# Substitutions in an antibody Fv against a Leptospira PF04314 family protein

The target is a PF04314 family protein from Leptospira.

Target sequence: MFVFCHKTNPNPSLWTFPVPDVAKTTAVYGMIQNPFGKEVSIVSLESNQYKTVELHTMEIDKEGIKRMRKIDFPVLLQPNELIHLERGGTHLMLLDKQNRNEKLIITIQYSNGKIEKQEVEKKSL

The site lies mostly on β-strands, with adjoining loops, and mixes charged, polar and hydrophobic side chains. The binder is an antibody Fv, made of heavy and light variable domains.

Starting design: VH: QVQLVQSGAEVKKPGASVKVSCKASGYTSTSNIMNWVRQATGQGLEWMGWINLKSGVTGYAQKFQGRVTMTRNTSISTAYMELSSLRSEDTAVYYCARINLSLYGSTLHYWGQGTTVTVSS VL: QSVLTQPPSVSAAPGQKVTISCSGSSSNIGDNGVSWYQQLPGTAPKLLIYDNSKRPSGIPDRFSGSKSGTSATLGITGLQTGDEADYYCGTYGGSERPPYVFGGGTKLTVL

Computed backbone of the complex, before any changes:
């Protein structure tokens, strides 16, 4: 009899499109999963290359116009819940580029004190 | 070039409180998460807790719950650790430490110089 | 008691190799990356190894790390008298508090 110990998405991945070197912002897509078997909140997102990482979603106002809205921390996640980050929907906005390290890394801090780090893959156009 | 500079040594009596400061400067890839670790003379390292300097959210080791308070002043990039109801066993060097956002895992890459707190009658 | 168990001391002659063990559980070492710290006398700890086996810039390759199951090992080859220090492992404590834990430390003596 096997005992399974695995995530529903055991290797969630983040990705971004290339941007011009002068660009100070970029967007990150993919998935973030609560890796715990219980309810936790995301209390912060950070990057090694950008001063600020924000979680944004798209809302349609009463006039039918799409507008980005920043989702404030903490963000509550149910056990194993996924946040899907997609163009035209919820995504990460990375603001105020500070440096160009070899790898782009997102650091996720949870309410239980643990952190998770995910490398952002740069996709070809 | 990250530098963590802590406040100076303290001498306290049992029952008092101490507040240690840690100012961060010279950022390249440092997190807003500040950890506090202490070391009694001739003893090992003991993690006390963390504070997120941006949000103010804290997490304390169970041993210190109820005696420790971690705060921050975001405008001067300074974290504070206050330990109350001091006992002789609290005599230690107190360190602040931060992770490097470019390294994987939970690593305490950047360390302050330490603050010696002596609790004696 | 430390959550992570290290031998209290090890010793070896200059030029020799030494290993320092760090034993834990599935919820800490098993599930999480292990870091190693060197503390020279009178100084703050210095990161030697992160994520089980990786070295930060400036750490020579005679320092190595590995993990197997619930145990981690620091290896030091070509021992020098300047390696005489205390060595600590560290990792997350799994579901127990505190979230981050250290081993009890190992004093390395270079004879």
């Amino acid at each position: 009899m096997f005992v399974f110990c695995h995530k529903t998405n055991p290797n969630p991945s983040l990705w971004t499109f290339p941007v011009p070197d002068v660009a100070k912002t970029t967007a990150v897509y993919g998935m973030i999963q609560n890796p715990f078997g219980k309810e936790v909140s995301i209390v912060s997102l950070e990057s090694n290359q950008y001063k600020t990482v924000e979680l944004h979603t798209m809302e349609i106002d009463k006039e039918g116009i799409k507008r980005m809205r920043k989702i404030d921390f903490p963000v509550l996640l149910q056990p194993n819940e996924l946040i899907h980050l997609e163009r035209g929907g919820t995504h990460l906005m990375l603001l105020d580029k500070q440096n160009r390290n070899e790898k782009l890394i997102i650091t996720i801090q949870y309410s239980n004190g643990k952190i998770e780090k995910q490398e952002v893959e740069k996709k070809s156009l | 070039q990250v530098q963590l500079v802590q406040s100076g040594a303290e001498v306290k009596k049992p029952g008092a409180s101490v507040k240690v400061s840690c100012k961060a400067s010279g950022y390249t890839s440092t997190s807003n998460i500040m950890n506090w670790v202490r070391q009694a003379t001739g003893q090992g390292l003991e993690w006390m807790g963390w504070i997120n300097l941006k949000s103010g959210v804290t997490g304390y080791a169970q041993k210190f719950q109820g005696r420790v308070t971690m705060t921050r002043n975001t405008s001067i990039s300074t974290a504070y650790m206050e330990l109350s109801s001091l006992r002789s066993e609290d005599t230690a060097v107190y360190y602040c430490a931060r992770i490097n956002l470019s390294l994987y895992g939970s690593t305490l890459h950047y360390w302050g110089q330490g603050t010696t707190v002596t609790v004696s009658s | 008691q430390s959550v992570l168990t290290q031998p209290p001391s090890v010793s070896a002659a200059p030029g020799q190799k030494v290993t320092i063990s760090c034993s834990g559980s599935s919820s800490n070492i098993g599930d999480n990356g292990v870091s190693w710290y060197q503390q020279l006398p009178g100084t703050a700890p210095k990161l030697l190894i992160y994520d089980n086996s990786k070295r930060p810039s400036g750490i020579p390759d005679r320092f190595s790390g590995s993990k197997s199951g619930t145990s981690a090992t620091l290896g030091i080859t070509g021992l020098q008298t300047g390696d005489e220090a205390d060595y600590y492992c560290g990792t997350y404590g799994g579901s127990e508090r505190p979230p981050y834990v250290f081993g009890g430390g190992t004093k390395l003596t270079v004879l």

Numbering runs sequentially along each chain and follows no antibody scheme. All structures, and every judgment that binding rises, falls or holds, are computed rather than measured. Each round is compared with the parent sequence, the best design up to that point.

## Round 1: heavy p.Ser31Arg

With heavy p.Ser31Arg in place, the binder is predicted to hold the target far more loosely. Heavy Ser31, in CDR-H1, hydrogen-bonds to target Glu46. Arginine could in principle pair with that carboxylate, but the variant has no reliable docked structure, so its long side chain may not fit. Serine stays.

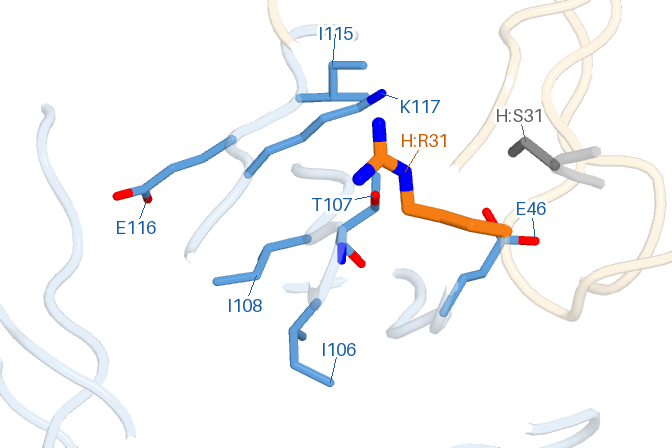
Heavy p.Ser31Arg laid onto the parent pose near target Glu46 and Thr107, with the old side chain gray, the new one orange and target residues blue. Here and below, any dashes link polar atoms that lie close in one sampled model; the discussion ignores those that don't recur across predictions.

## Round 2: heavy p.Asn52Glu + p.Leu101Asn

Heavy p.Asn52Glu + p.Leu101Asn appears highly detrimental to predicted binding. In the parent sequence, heavy Asn52 (CDR-H2) hydrogen-bonds to target Gln109, while heavy Leu101 (CDR-H3) lies against target Glu46, Ser47, Asn48 and Thr107. The variant cannot be placed with confidence. The added charge, the lost hydrophobic surface or both could be responsible, and neither substitution is kept.

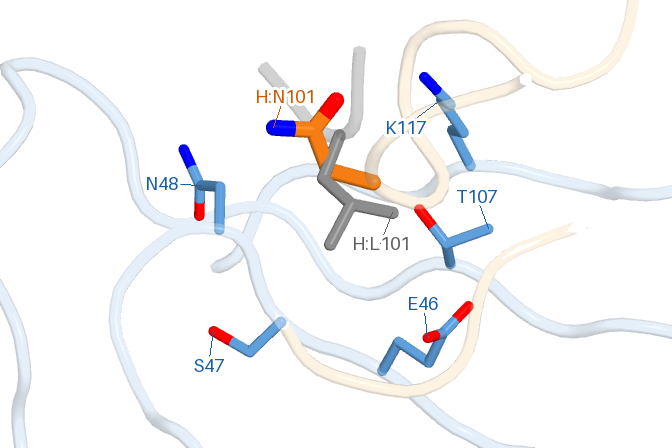
Heavy p.Leu101Asn laid onto the parent pose beside target Glu46, Ser47, Asn48 and Thr107.

## Round 3: heavy p.Leu101Arg

In the model, the heavy p.Leu101Arg variant seems to bind far less strongly than the parent sequence. No dependable pose replaces leucine's fit between target Glu46, Asn48 and Thr107. That spot probably suits a compact nonpolar group better than a long, charged one. Leucine stays.

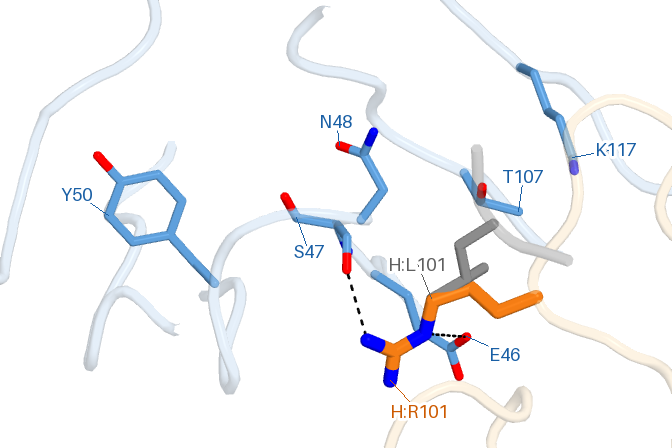
Heavy p.Leu101Arg with target Glu46, Asn48, Tyr50, Thr107 and Lys117.

## Round 4: heavy p.Ser31Asp + p.Tyr104Gly

Once heavy p.Ser31Asp + p.Tyr104Gly is introduced, modelled binding is far looser. In the parent sequence, heavy Ser31 hydrogen-bonds to target Glu46, and heavy Tyr104 (CDR-H3) to target Glu119. The variant's pose is uncertain. Aspartate may repel target Glu46, and glycine removes the ring and hydroxyl altogether, but their effects cannot be separated. Both are dropped.

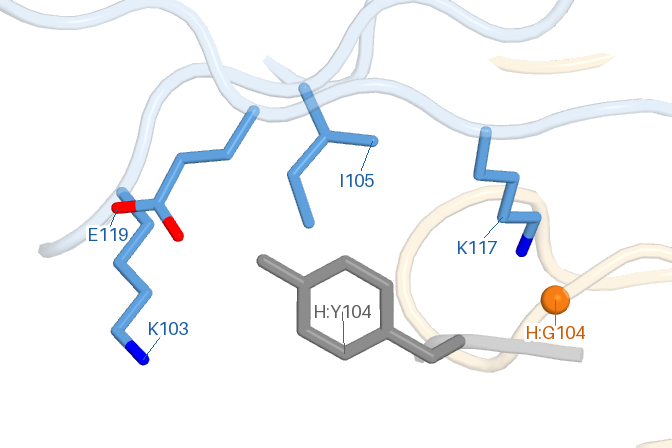
Heavy p.Tyr104Gly laid onto the parent pose near target Lys103, Ile105, Lys117 and Glu119.

## Round 5: heavy p.Leu101Phe + p.Ser106Ala

Heavy p.Leu101Phe + p.Ser106Ala looks severely detrimental to computed binding. Heavy Ser106, also in CDR-H3, only grazes target Ile115, whereas heavy Leu101 is well seated. An oversized ring at the leucine's position is a plausible cause, though two simultaneous changes and no trustworthy pose leave this open. The parent sequence stands.

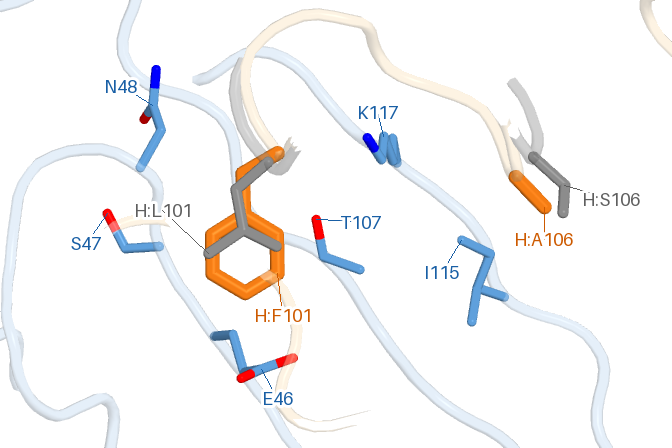
Heavy p.Leu101Phe + p.Ser106Ala laid onto the parent pose with target Glu46, Asn48, Thr107 and Ile115.

## Round 6: light p.Tyr92Glu + p.Arg97Asn

The light p.Tyr92Glu + p.Arg97Asn variant is predicted to bind far more strongly than the parent sequence. In CDR-L3, light Tyr92 rests on target Lys114 and hydrogen-bonds to the backbone of target Ile115. Glutamate keeps only the lysine contact here. Light position 97 has no lasting target contact before or after.

Elsewhere, heavy Ser102 gains a hydrogen bond to target Glu102, and backbone hydrogen bonds join heavy Gly105 to target Lys117 and light Gly93 to target Lys114. Both substitutions make the loop more negative, which may suit this lysine-bearing strand. Neither can be credited alone, and both carry forward.

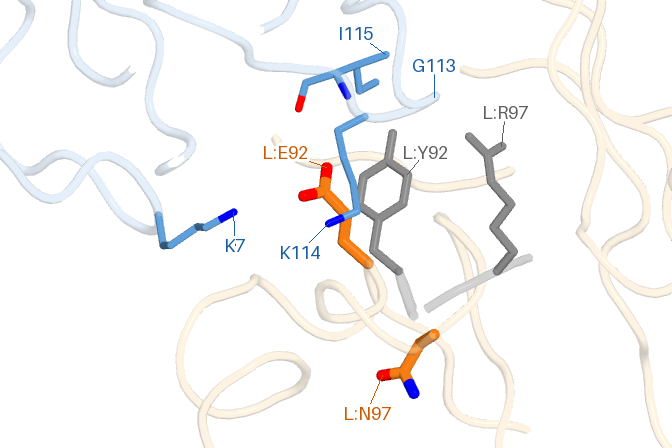
Light p.Tyr92Glu + p.Arg97Asn with target Lys7, Gly113, Lys114 and Ile115.

## Round 7: heavy p.Ser29His

With heavy p.Ser29His in place, the binder is expected to grip the target more tightly. Serine at this CDR-H1 position scarcely reaches target Asn48, while histidine settles against it. The flat, polar ring probably fills a gap beside the amide. It joins the parent sequence.

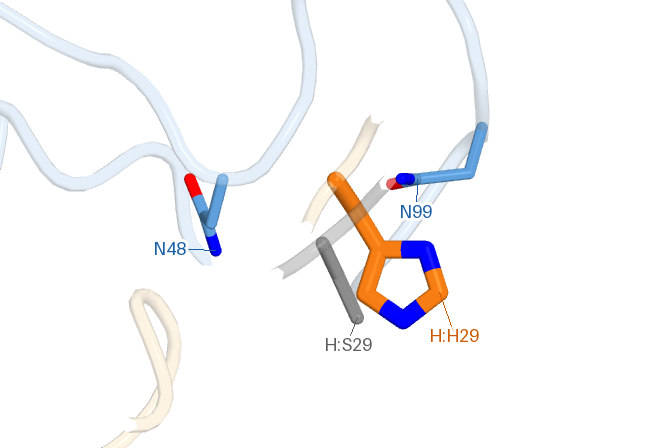
Heavy p.Ser29His with target Asn48 and Asn99.

## Round 8: heavy p.Ser31Asn

Heavy p.Ser31Asn appears detrimental to modelled binding. Serine's hydrogen bond to target Glu46 disappears, and asparagine finds no stable partner. Heavy Asn32 exchanges its backbone hydrogen bond to the same glutamate for packing, and heavy Tyr104 loses its bond to target Glu119. New contacts from heavy Thr30 to target Tyr50 and Gln98 apparently do not compensate. Serine stays.

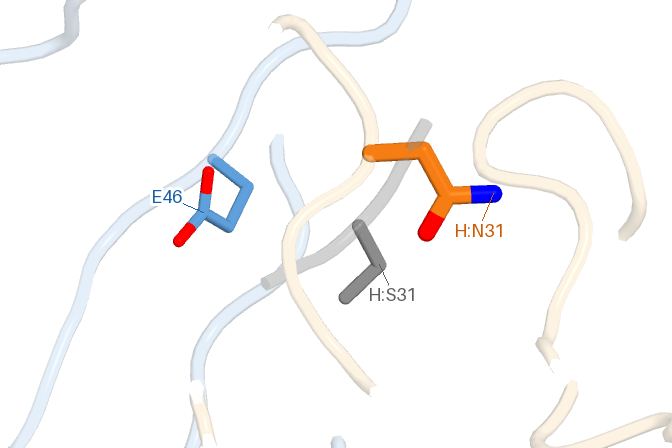
Heavy p.Ser31Asn with target Glu46.

## Round 9: heavy p.Ser31His

By computation, the heavy p.Ser31His variant seems to bind far less strongly than the parent sequence. Histidine merely brushes target Glu46, where serine makes a hydrogen bond, and is not kept. Together with the arginine, aspartate and asparagine variants, this suggests that a small hydroxyl has the reach and geometry that the carboxylate needs.

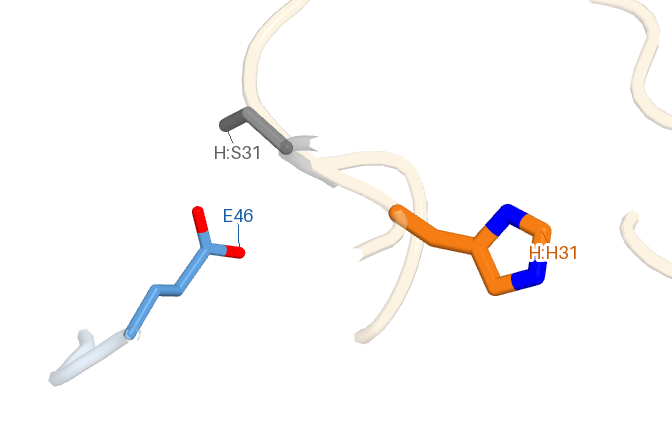
Heavy p.Ser31His with target Glu46.

## Round 10: heavy p.Ile99Tyr + light p.Asp51Lys

Once heavy p.Ile99Tyr + light p.Asp51Lys is introduced, predicted binding is far looser. At heavy position 99 (CDR-H3), tyrosine contacts target Ile115 as isoleucine does. At light position 51 (CDR-L2), lysine loses aspartate's glancing contact with target Thr8. Heavy Val57 also comes to rest on target Val43. These contacts do not explain so large a loss, though added bulk or positive charge might. Both substitutions are dropped.

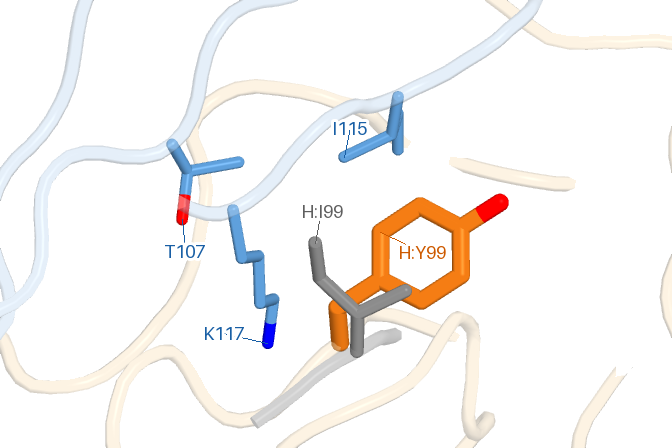
Heavy p.Ile99Tyr with target Thr107, Ile115 and Lys117.

## Round 11: heavy p.Ser55Ala

Heavy p.Ser55Ala appears beneficial to computed binding. Serine at this CDR-H2 position has no persistent target contact. Alanine lightly touches target Val43, and nearby heavy Val57 packs against that valine too. Removing the hydroxyl may let the loop sit closer to this hydrophobic spot. Alanine carries forward.

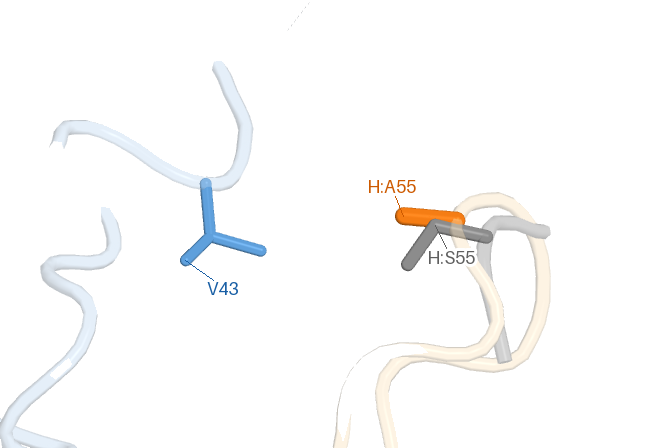
Heavy p.Ser55Ala with target Val43.

## Round 12: heavy p.Ala55Met

The heavy p.Ala55Met variant is predicted to bind about as strongly as the parent sequence. Methionine makes fuller contact with target Val43 and reaches target Phe73. The cost of ordering a flexible side chain may cancel the extra packing. Alanine stays.

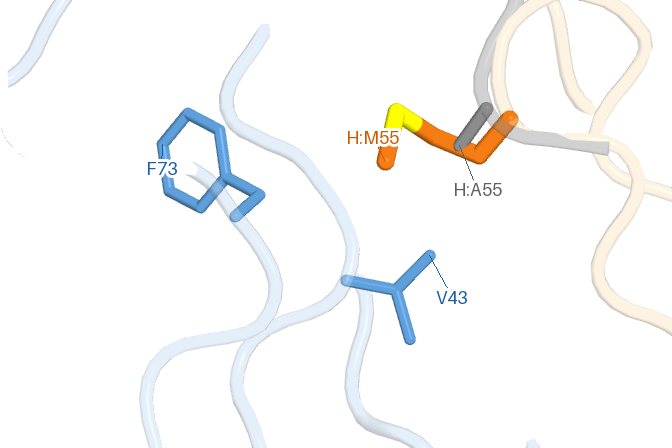
Heavy p.Ala55Met with target Val43 and Phe73.

## Round 13: heavy p.His29Phe

With heavy p.His29Phe in place, the modelled binder holds the target more loosely. Phenylalanine keeps histidine's contact with target Asn48 and adds target Gln49 and Gln98. Heavy Ser102 shifts a hydrogen bond from target Asn101 to target Glu102, and heavy Tyr104 meets target Thr8. Despite the wider contact, a nonpolar ring may suit these amides less well than histidine, which stays.

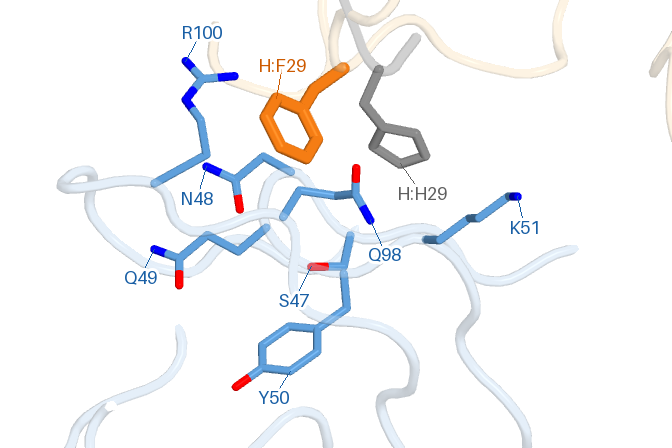
Heavy p.His29Phe with target Asn48, Gln49, Tyr50 and Gln98.

## Round 14: light p.Glu92Phe

Light p.Glu92Phe appears detrimental to predicted binding. In the current parent sequence, light Glu92 hydrogen-bonds to the backbone of target Ile115, whereas phenylalanine only leans on that residue. Heavy Tyr104 gains a hydrogen bond to the backbone of target Glu119. Losing glutamate's polar contact, or its charge near target Lys114, probably outweighs that gain. Glutamate stays.

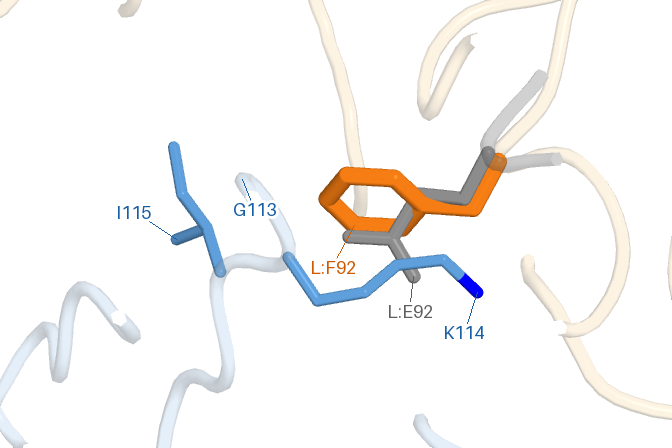
Light p.Glu92Phe with target Gly113, Lys114 and Ile115.

## Round 15: heavy p.Ser102Arg

In the model, the heavy p.Ser102Arg variant seems to bind far less strongly than the parent sequence. Heavy Ser102 (CDR-H3) hydrogen-bonds to target Asn48 and Asn101. Arginine instead lies against target Glu102 in a salt bridge. Light Glu92 also forms a salt bridge, with target Lys114, while heavy Tyr104 loses its bond to target Glu119. The ion pairs apparently cannot replace the lost hydrogen bonds. Serine stays.

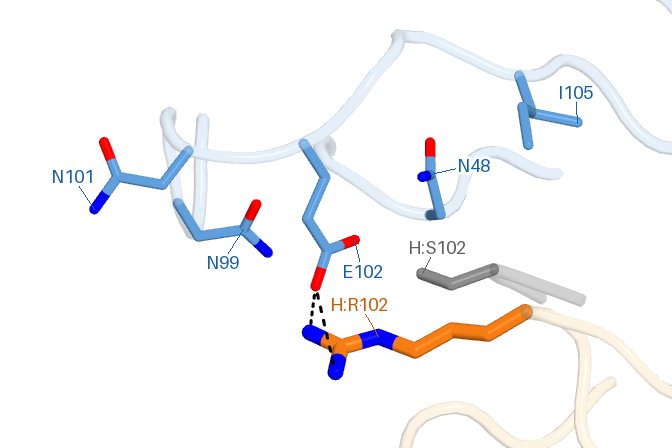
Heavy p.Ser102Arg with target Asn48, Asn101, Glu102 and Ile105.

## The resulting design

The best design comes from round 11 and carries heavy p.Ser29His + p.Ser55Ala and light p.Tyr92Glu + p.Arg97Asn. It is predicted to bind far better than the starting design, and its interface is modelled with confidence.

Final design: VH: QVQLVQSGAEVKKPGASVKVSCKASGYTHTSNIMNWVRQATGQGLEWMGWINLKAGVTGYAQKFQGRVTMTRNTSISTAYMELSSLRSEDTAVYYCARINLSLYGSTLHYWGQGTTVTVSS VL: QSVLTQPPSVSAAPGQKVTISCSGSSSNIGDNGVSWYQQLPGTAPKLLIYDNSKRPSGIPDRFSGSKSGTSATLGITGLQTGDEADYYCGTEGGSENPPYVFGGGTKLTVL

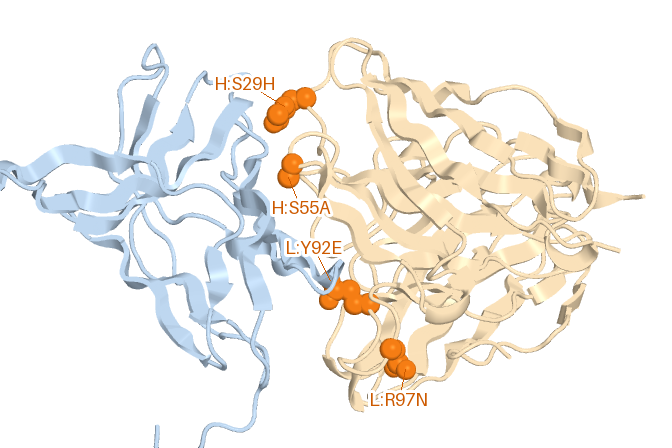
The whole final complex, with the target pale blue, the binder pale orange and the side chains that differ from the start as orange spheres.

## What this target wants from a binder

The predictions favor small hydrogen-bonding side chains at heavy positions 31 and 102, where serines meet target Glu46 and target Asn48 and Asn101, respectively. They also favor leucine at heavy 101, a polar ring at heavy 29, a nonpolar side chain at heavy 55, where alanine suffices, and glutamate over phenylalanine at light 92.

Other modelled contacts are not tested individually. Heavy Asn32 bonds to target Glu46, heavy Asn52 to target Ser44 and Gln109, and heavy Tyr104 to target Glu119. Heavy Ile33, Trp50, Val57 and Ile99 supply nonpolar packing across target Val43, Gln109, Gly113 and Ile115. Backbone hydrogen bonds tie CDR-H3 to target Lys117 and CDR-L3 to target Lys114.

The predictions argue against enlarging heavy Ser31 or Ser102, replacing heavy Leu101, or trading polar contacts for nonpolar rings. Here, extra packing or a new salt bridge is no guarantee of stronger predicted binding, especially when existing hydrogen bonds are lost.